# Minibinder design review: Peptidase A2 domain-containing protein

The target was the Peptidase A2 domain-containing protein from a Planctomycetota bacterium.

Target sequence: MGDIIQAFRVRSHGRGPGLQLRLYFDSGTWRTFVKESVAARLGPLMELPEPLVFGGLGNGRFESHTAVAFKIRILEIWCEEIGYVVADHVLEDRYDILIGHGFMQGYDIRLRPKRHTILADRSALKMPSRVR

Starting binder sequence: MSEEEKELKKKKISELIGLFTEINDKVPKIKDFEILLSKKEEMREKFKKTDTPLLLIILRILYRRFSANNPGYEEEIMKILEKVENQ

Structure prediction before any mutation:
Amino acid sequence: MGDIIQAFRVRSHGRGPGLQLRLYFDSGTWRTFVKESVAARLGPLMELPEPLVFGGLGNGRFESHTAVAFKIRILEIWCEEIGYVVADHVLEDRYDILIGHGFMQGYDIRLRPKRHTILADRSALKMPSRVR
Amino acid sequence: MSEEEKELKKKKISELIGLFTEINDKVPKIKDFEILLSKKEEMREKFKKTDTPLLLIILRILYRRFSANNPGYEEEIMKILEKVENQ
Repeated sequence: MGDIIQAFRVRSHGRGPGLQLRLYFDSGTWRTFVKESVAARLGPLMELPEPLVFGGLGNGRFESHTAVAFKIRILEIWCEEIGYVVADHVLEDRYDILIGHGFMQGYDIRLRPKRHTILADRSALKMPSRVR
Repeated sequence: MSEEEKELKKKKISELIGLFTEINDKVPKIKDFEILLSKKEEMREKFKKTDTPLLLIILRILYRRFSANNPGYEEEIMKILEKVENQ
């Protein structure tokens, strides 16, 4: 019940109105992961020079062979991320993209578990053009 | 563009995303901007003509994450971002 899953507009690094996707914000994971079925809709996949291998519950191993670059619209700001594509079953049905802590740290996004929402500040989302 | 040129571009993009992955994985373990600085010129020289929009996205992502962990480097990070933006 403390999980933070919110819908946001997501698009490729090009132009377009984007898609409304469900994002799970997981501070316990550094990298961002994208379901294979969703990644194909976000644009060209980039082959990794070697597969990323990571473990799941039990003795399961999961691999990613590709990555995709995309943008997430938060408070009217298009925020940039690169996600590693995984088979859909690696992630839960409730969301389309697992957003890692790296993204949240880069944009100073905090979790509000009691409200089941994220907390963001427009000035922090804009920061790479201006350091305060 | 020939098939040979398309394959070379694809391999260079693969190398670029591999370098992003390597540097990005070190951010939570190392709060030192020195690693990013040591990789910056390599990334510029190898990849700016291959896919400038992607290179800019990658550099912005990396510098944002390093900025969050490395107060005192904000001005240097801004200069690097401005230089990358103006290519």

All structures and outcomes here were computed, and no judgment about binding was checked by experiment.

## R64K + M78L

R64K + M78L was predicted to leave the stability of the complex essentially unchanged. On binder helix 3, lysine kept arginine's packing against target G106 and Y107, added M127, and hydrogen-bonded to the backbone of A124 and K126 instead of A124 and L125. On helix 4, L78 stayed against target P128 and traded S129 and R130 for V131. The starting design remained the baseline.

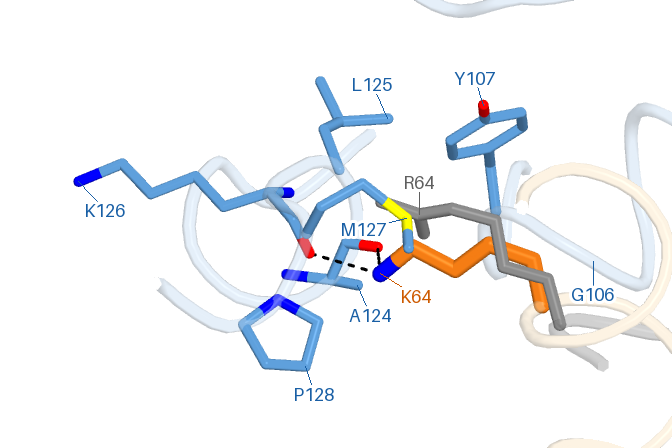
R64K beside target G106, Y107 and A124 to P128, with the old side chain gray, the new one orange and target residues blue. Only one of the repeated predictions is pictured each time, with dashes for its possible hydrogen bonds; the description keeps to bonds found in a majority of the models.

## F20L + V27A + R65Y + L81M

The candidate F20L + V27A + R65Y + L81M was predicted to destabilize the complex severely. Tyrosine replaced binder R65's salt bridge to target E81 with a hydrogen bond and lost the bond to the G102 backbone. The shorter A27 hardly reached target W30, and binder I17 lost its packing on target L48, A67 and I82. Both lost charge pairing and looser hydrophobic packing may have contributed.

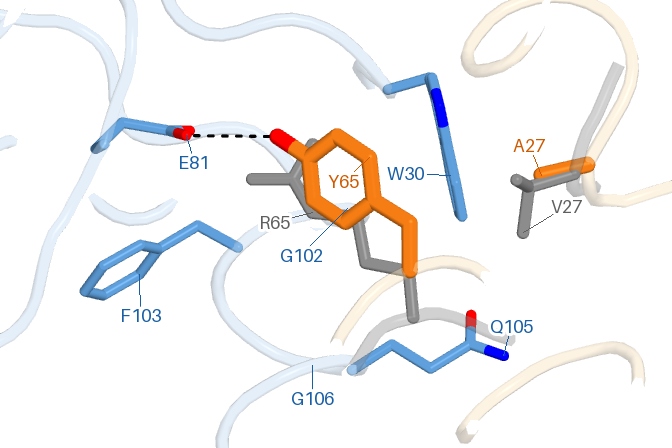
R65Y and V27A with target W30, E81 and G102.

## D25Q + P28M

Predicted destabilization followed D25Q + P28M, in the loop after binder helix 1. Neutral glutamine gave up aspartate's salt bridge to target R31, and methionine did not keep proline's packing on target W30. Binder N24 gained a hydrogen bond to W30, apparently too little to compensate. Removing proline may also have loosened the loop.

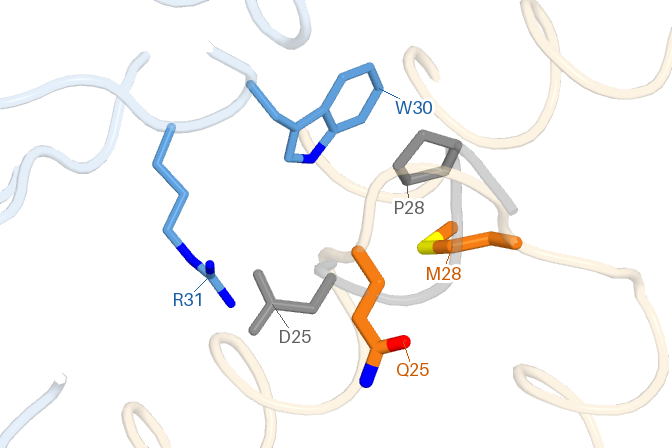
D25Q and P28M near target W30 and R31.

## I13M + N69L

I13M + N69L was predicted to destabilize the complex. On binder helix 1, methionine lay against target M46 as isoleucine had. On helix 3, leucine packed on target Q105 but could not reproduce asparagine's hydrogen bond. These modest contact changes did not reveal which mutation was responsible.

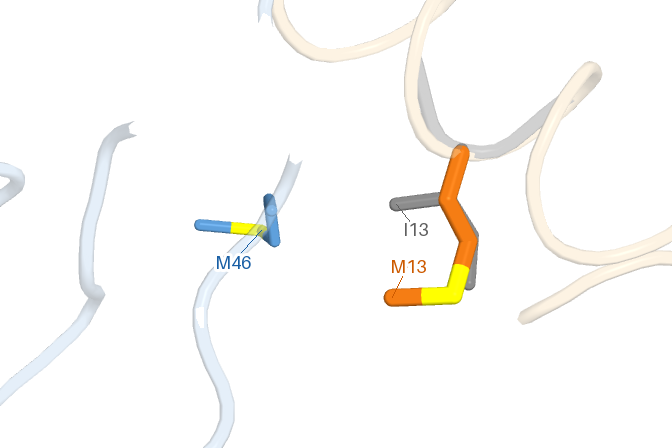
I13M beside target M46.

## R60F + R65I

With R60F + R65I, the prediction was a greatly destabilized complex. In the baseline, these helix 3 arginines formed salt bridges with target E80 and E81, respectively. The candidate could not be placed reliably, so its contacts were unknown, but hydrophobic replacements would probably leave the acidic patch without charged partners.

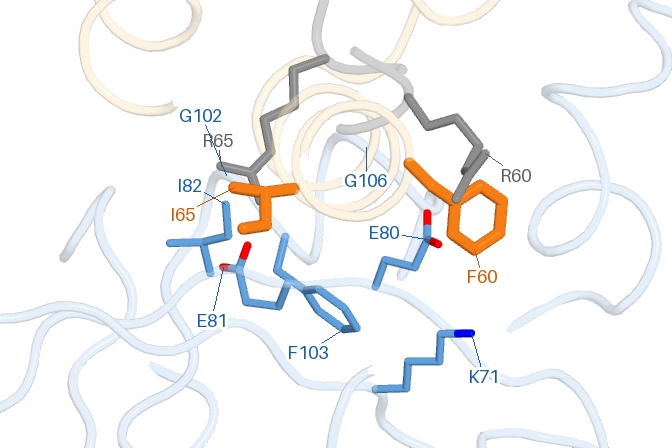
R65I and R60F laid onto the baseline's pose, near target E80, E81 and I82.

## D25S + R65Q

D25S + R65Q was also predicted to destabilize the complex greatly, and it yielded no dependable binding arrangement. The mutations removed the charges that had paired with target R31 and E81. Both replacements were polar, which suggested that hydrogen bonding alone could not stand in for charge or reach at one or both sites.

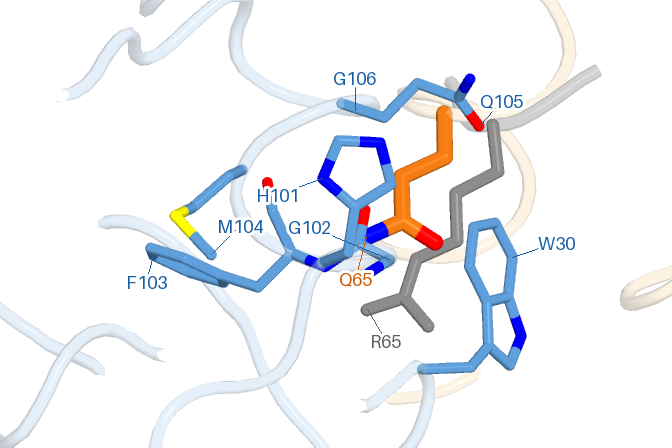
R65Q superimposed on the baseline's pose, near target W30 and H101 to G106.

## F20Y + I57T + R64K + N69K

Together, F20Y + I57T + R64K + N69K were predicted to stabilize the complex. On binder helix 3, T57 hydrogen-bonded to target E80, where isoleucine had only packed against H13 and E80. A small hydroxyl plausibly suited those polar neighbors better. Binder Y20 kept the packing on target I82, while K69 rested against target Q105 without asparagine's hydrogen bond.

Binder K64 again reached target M127 and the K126 backbone, as it had without net benefit alongside M78L. No mutation could be credited individually, and all four were carried into the new baseline.

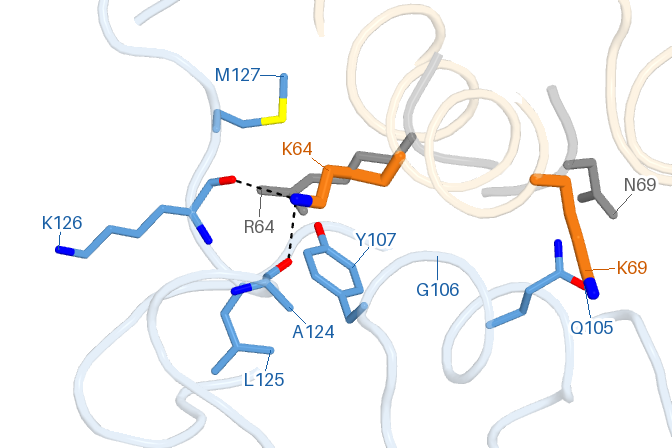
R64K and N69K with target Q105 to Y107 and A124 to M127.

## I13Y + T21F

I13Y + T21F was predicted to destabilize the complex sharply relative to that baseline. Binder I13 had packed on target M46, and T21 had hydrogen-bonded to target Y84 and, through its backbone, to R31. Neither aromatic replacement held a lasting contact, the binder shifted, and its I17 lost target A67. The rings may have been too bulky for helix 1 to sit as before.

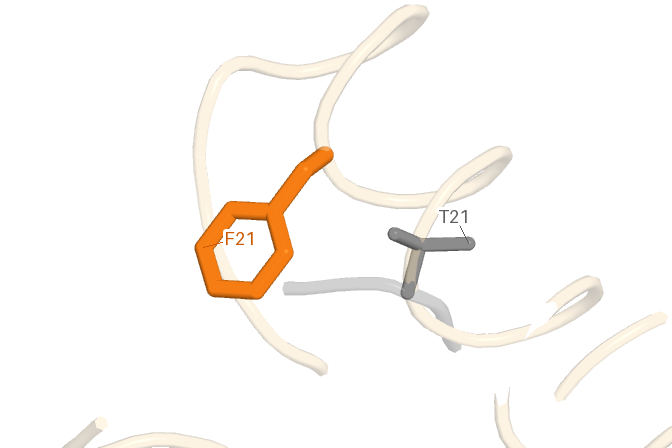
T21F with the old binder laid onto the new pose and no target residue near enough to draw.

## Y63W + E74F

For Y63W + E74F, the predicted effect was destabilizing. Tryptophan on binder helix 3 covered target M127 and P128 just as tyrosine had, and F74 on helix 4 reached P128 where glutamate had made no persistent contact. The contacts did not explain the loss.

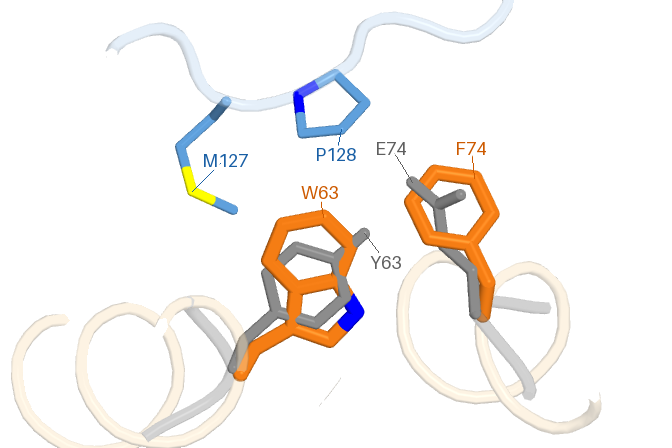
Y63W and E74F beside target M127 and P128.

## L19E + N24D

L19E + N24D was predicted to stabilize the complex. In the binder loop, D24 retained asparagine's hydrogen bond to target W30 and backbone bond to R31, and added both packing and a hydrogen bond with Y84. A carboxylate is a good acceptor for a tyrosine hydroxyl, which may explain the gain, even though binder T21 lost its bond to Y84 and binder D25 lost its salt bridge to R31.

Position 19 on helix 1 made no regular target contact before or after. Both mutations joined the baseline.

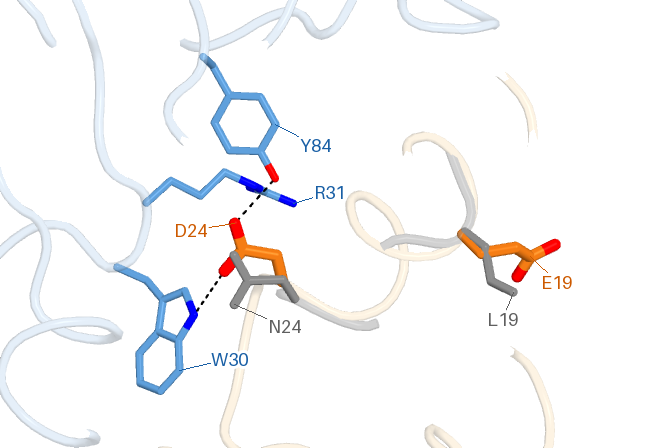
N24D and L19E with target W30, R31 and Y84.

## R60S + E82Q

The pair R60S + E82Q was predicted to destabilize the complex. Binder R60 had formed a salt bridge with target E80 and packed on M127, whereas the short, neutral serine only grazed them. On helix 4, Q82 gained packing against target R130, which seemingly did not make up the difference.

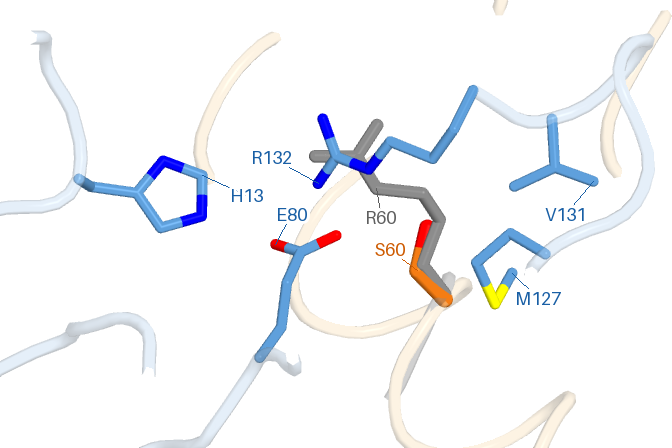
R60S near target E80, M127 and V131.

## I17F + I61N

A large destabilization was predicted for I17F + I61N. Binder F17 touched the same target residues as isoleucine: M46, L48, A67 and I82. On helix 3, N61 exchanged packing along target E80, E81 and I82 for hydrogen bonds to the E80 backbone and E81. Lost hydrophobic cover was a plausible cause, though crowding by F17 could not be excluded.

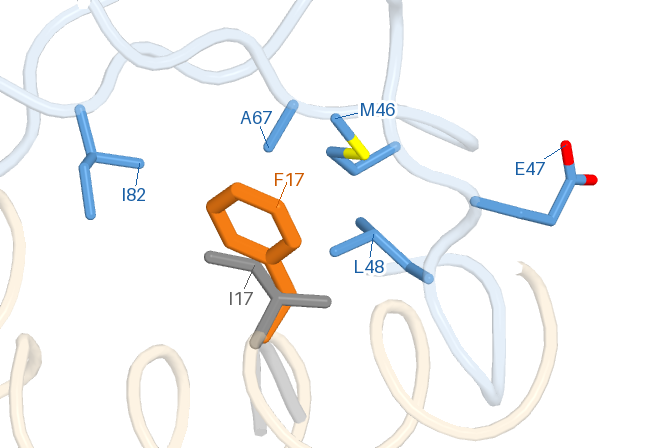
I17F among target M46, L48, A67 and I82.

## I61L + R65L + L81A + E85D

I61L + R65L + L81A + E85D was predicted to destabilize the complex severely, and no trustworthy placement emerged. Binder L81 and E85 had only brushed the target, so the helix 3 mutations were the likelier causes. Leucine at 65 could not pair with target E81, and altered branching at 61 may have fitted less well against target I82.

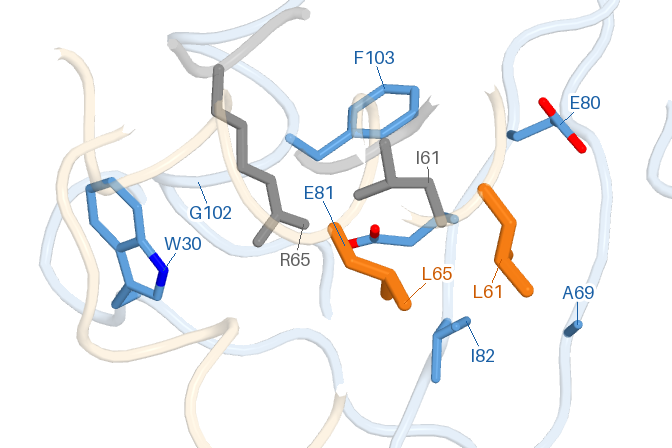
R65L and I61L laid onto the baseline's pose, with target E80, E81, I82 and G102.

## D24Y + R65M

D24Y + R65M strongly destabilized the predicted complex. Binder M65 packed on target W30 and gave up arginine's links to E81 and G102. Binder Y24 found new contacts with target G102 and F103 but lost aspartate's bond to Y84. Binder T21 and D25 recovered their earlier polar contacts, which apparently could not offset the loss of those made by the two charged side chains.

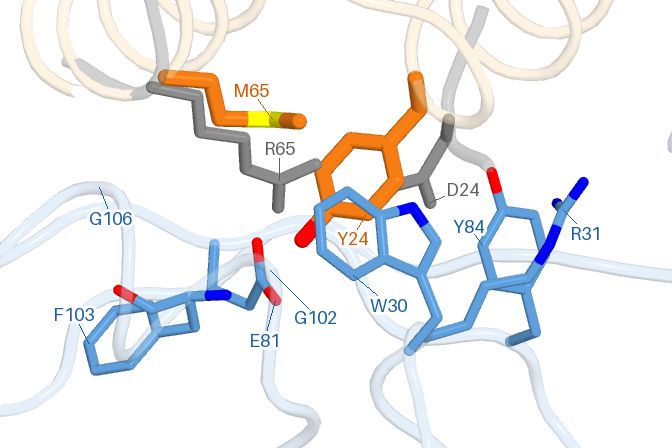
D24Y and R65M with target W30, E81, Y84 and G102.

## K26E + T57I + K64R + K69N

K26E + T57I + K64R + K69N, which restored three starting residues, was predicted to destabilize the complex greatly. Binder I57 lost threonine's hydrogen bonds to target H13 and E80, although R64 bonded to target Y107 and N69 to target Q105. Loop position 26 remained at the fringe of target W30. The result fitted a preference for threonine at 57, but the binder's reduced positive charge could also have mattered.

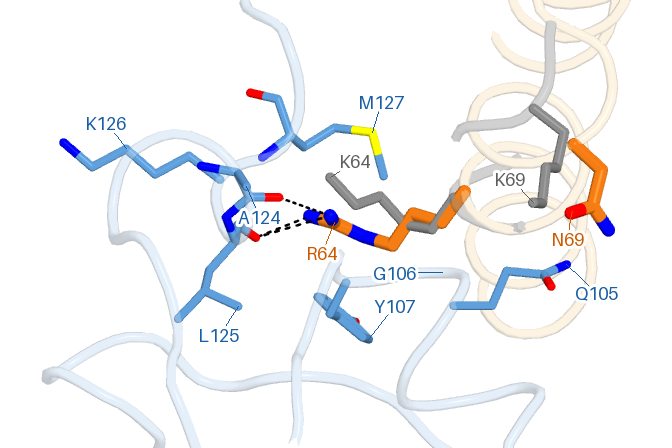
K64R and K69N beside target Q105, Y107, A124 and L125.

## L54Y + T57V + K64Y + K69Y

Heavy destabilization was the prediction for L54Y + T57V + K64Y + K69Y, all on binder helix 3. Each tyrosine found target partners: Y54 kept M46, Y64 spread across L125 to M127, and Y69 reached W30 and Q105. Valine, similar to threonine in shape but lacking its hydroxyl, lost the hydrogen bonds to target H13 and E80. Binder D24 also lost its side-chain bond to W30, so the added bulk may have disturbed the loop.

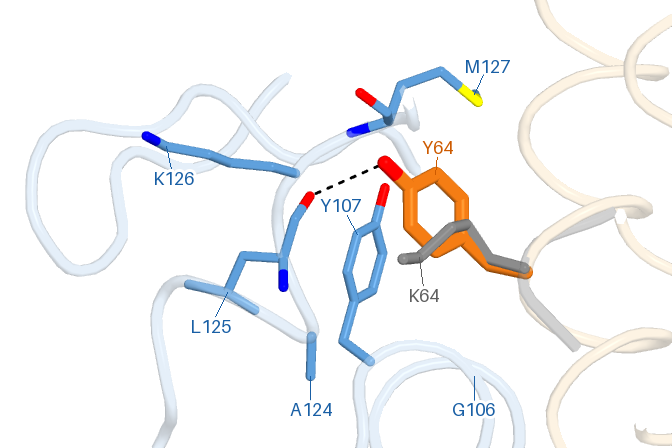
K64Y against target G106, Y107 and A124 to M127.

## Y20F + K26E + P53K + M78Q

Y20F + K26E + P53K + M78Q was predicted to destabilize the complex by a wide margin. Binder F20 still packed on target I82, Q78 kept target P128 and added V131, and positions 26 and 53 had little or no target contact. Binder A68 lost target G106, but that hardly explained so large a change. Effects on the binder's own fold or charge were possible.

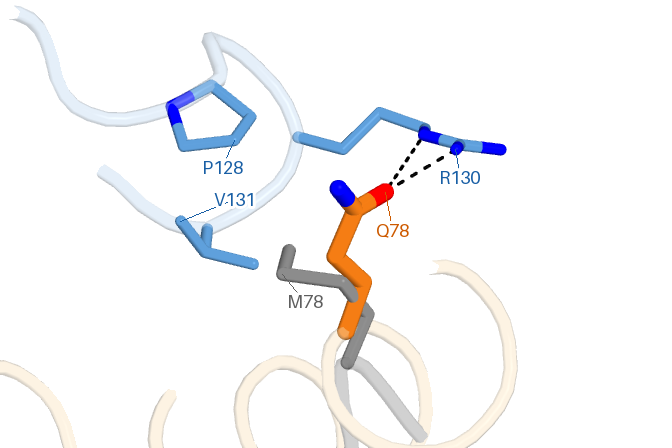
M78Q with target P128, R130 and V131.

## I13Y + M78Q

The combination I13Y + M78Q was predicted to destabilize the complex. Binder Y13 kept contact with target M46, while Q78 left target P128 for R130. A polar amide may be a poorer partner than methionine for the proline ring. The milder outcome than with I13Y + T21F also pointed tentatively to T21F in that earlier shift.

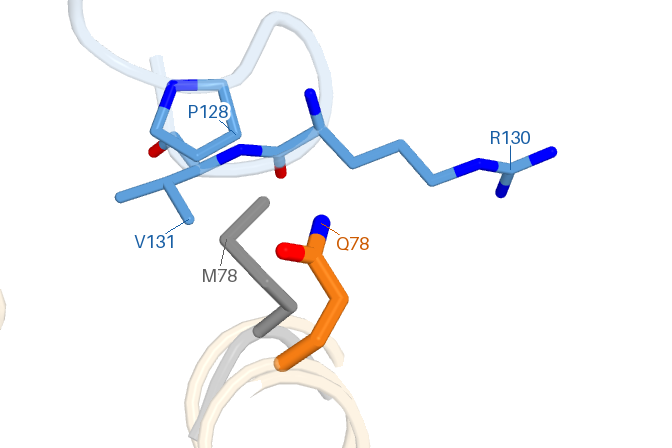
M78Q near target P128, R130 and V131.

## D24N + L36F

D24N + L36F was predicted to destabilize the complex strongly. Binder N24 made only a backbone hydrogen bond to target W30, losing aspartate's contacts with Y84 and R31. Position 36 on helix 2 had no sustained target contact in either form. This supported a role for the carboxylate at 24, although F36 might have disturbed the binder's fold.

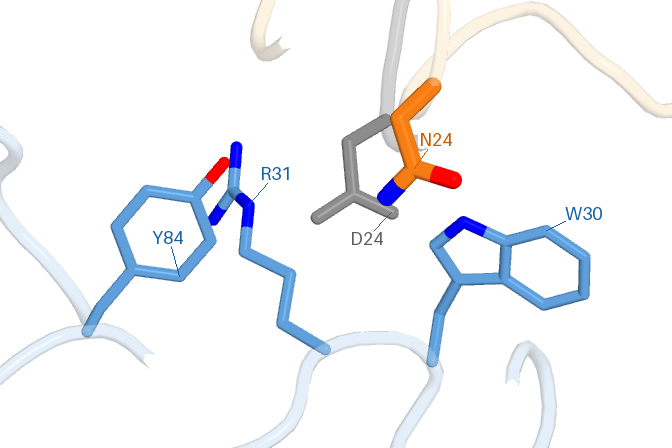
D24N beside target W30, R31 and Y84.

## L19E + F20Y + N24D + I57T + R64K + N69K

The best design overall carried L19E + F20Y + N24D + I57T + R64K + N69K, which together were predicted to stabilize the complex greatly relative to the start. Its interface was modelled with confidence.

Final binder sequence: MSEEEKELKKKKISELIGEYTEIDDKVPKIKDFEILLSKKEEMREKFKKTDTPLLLTILRILYKRFSAKNPGYEEEIMKILEKVENQ

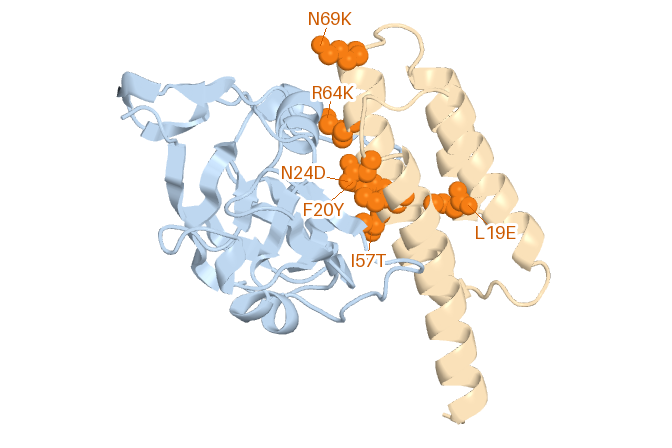
The whole final complex, with the target pale blue, the binder pale orange and side chains that differ from the start as orange spheres.

## What the predictions favored

The predictions favored a binder whose helix 3 complemented the target's acidic E80 and E81, with arginines at 60 and 65 for salt bridges, isoleucine at 61 for packing, and threonine at 57 for hydrogen bonds to target H13 and E80. Every candidate that replaced R65 was predicted to be far less stable, although each carried other mutations. At binder position 64, either lysine or arginine could reach the target backbone around A124.

Helix 1 supplied hydrophobic packing, with I13 and I17 against target M46, I17 and Y20 against target I82, and a compact T21 against target L52 and Y84. In the following loop, aspartate at 24 was favored beside target W30, R31 and Y84. Binder Y63 and M78 covered target P128.

The changes to avoid, all inferred from combined mutations, were neutralizing binder positions 24, 60 or 65, removing the hydroxyl at 57, putting polar amides at 61 or 78, and placing large rings at 13 or 21. Extra aromatic contact did not by itself bring predicted stability, and the favored binder paired compact packing with well-placed charges and hydrogen bonds.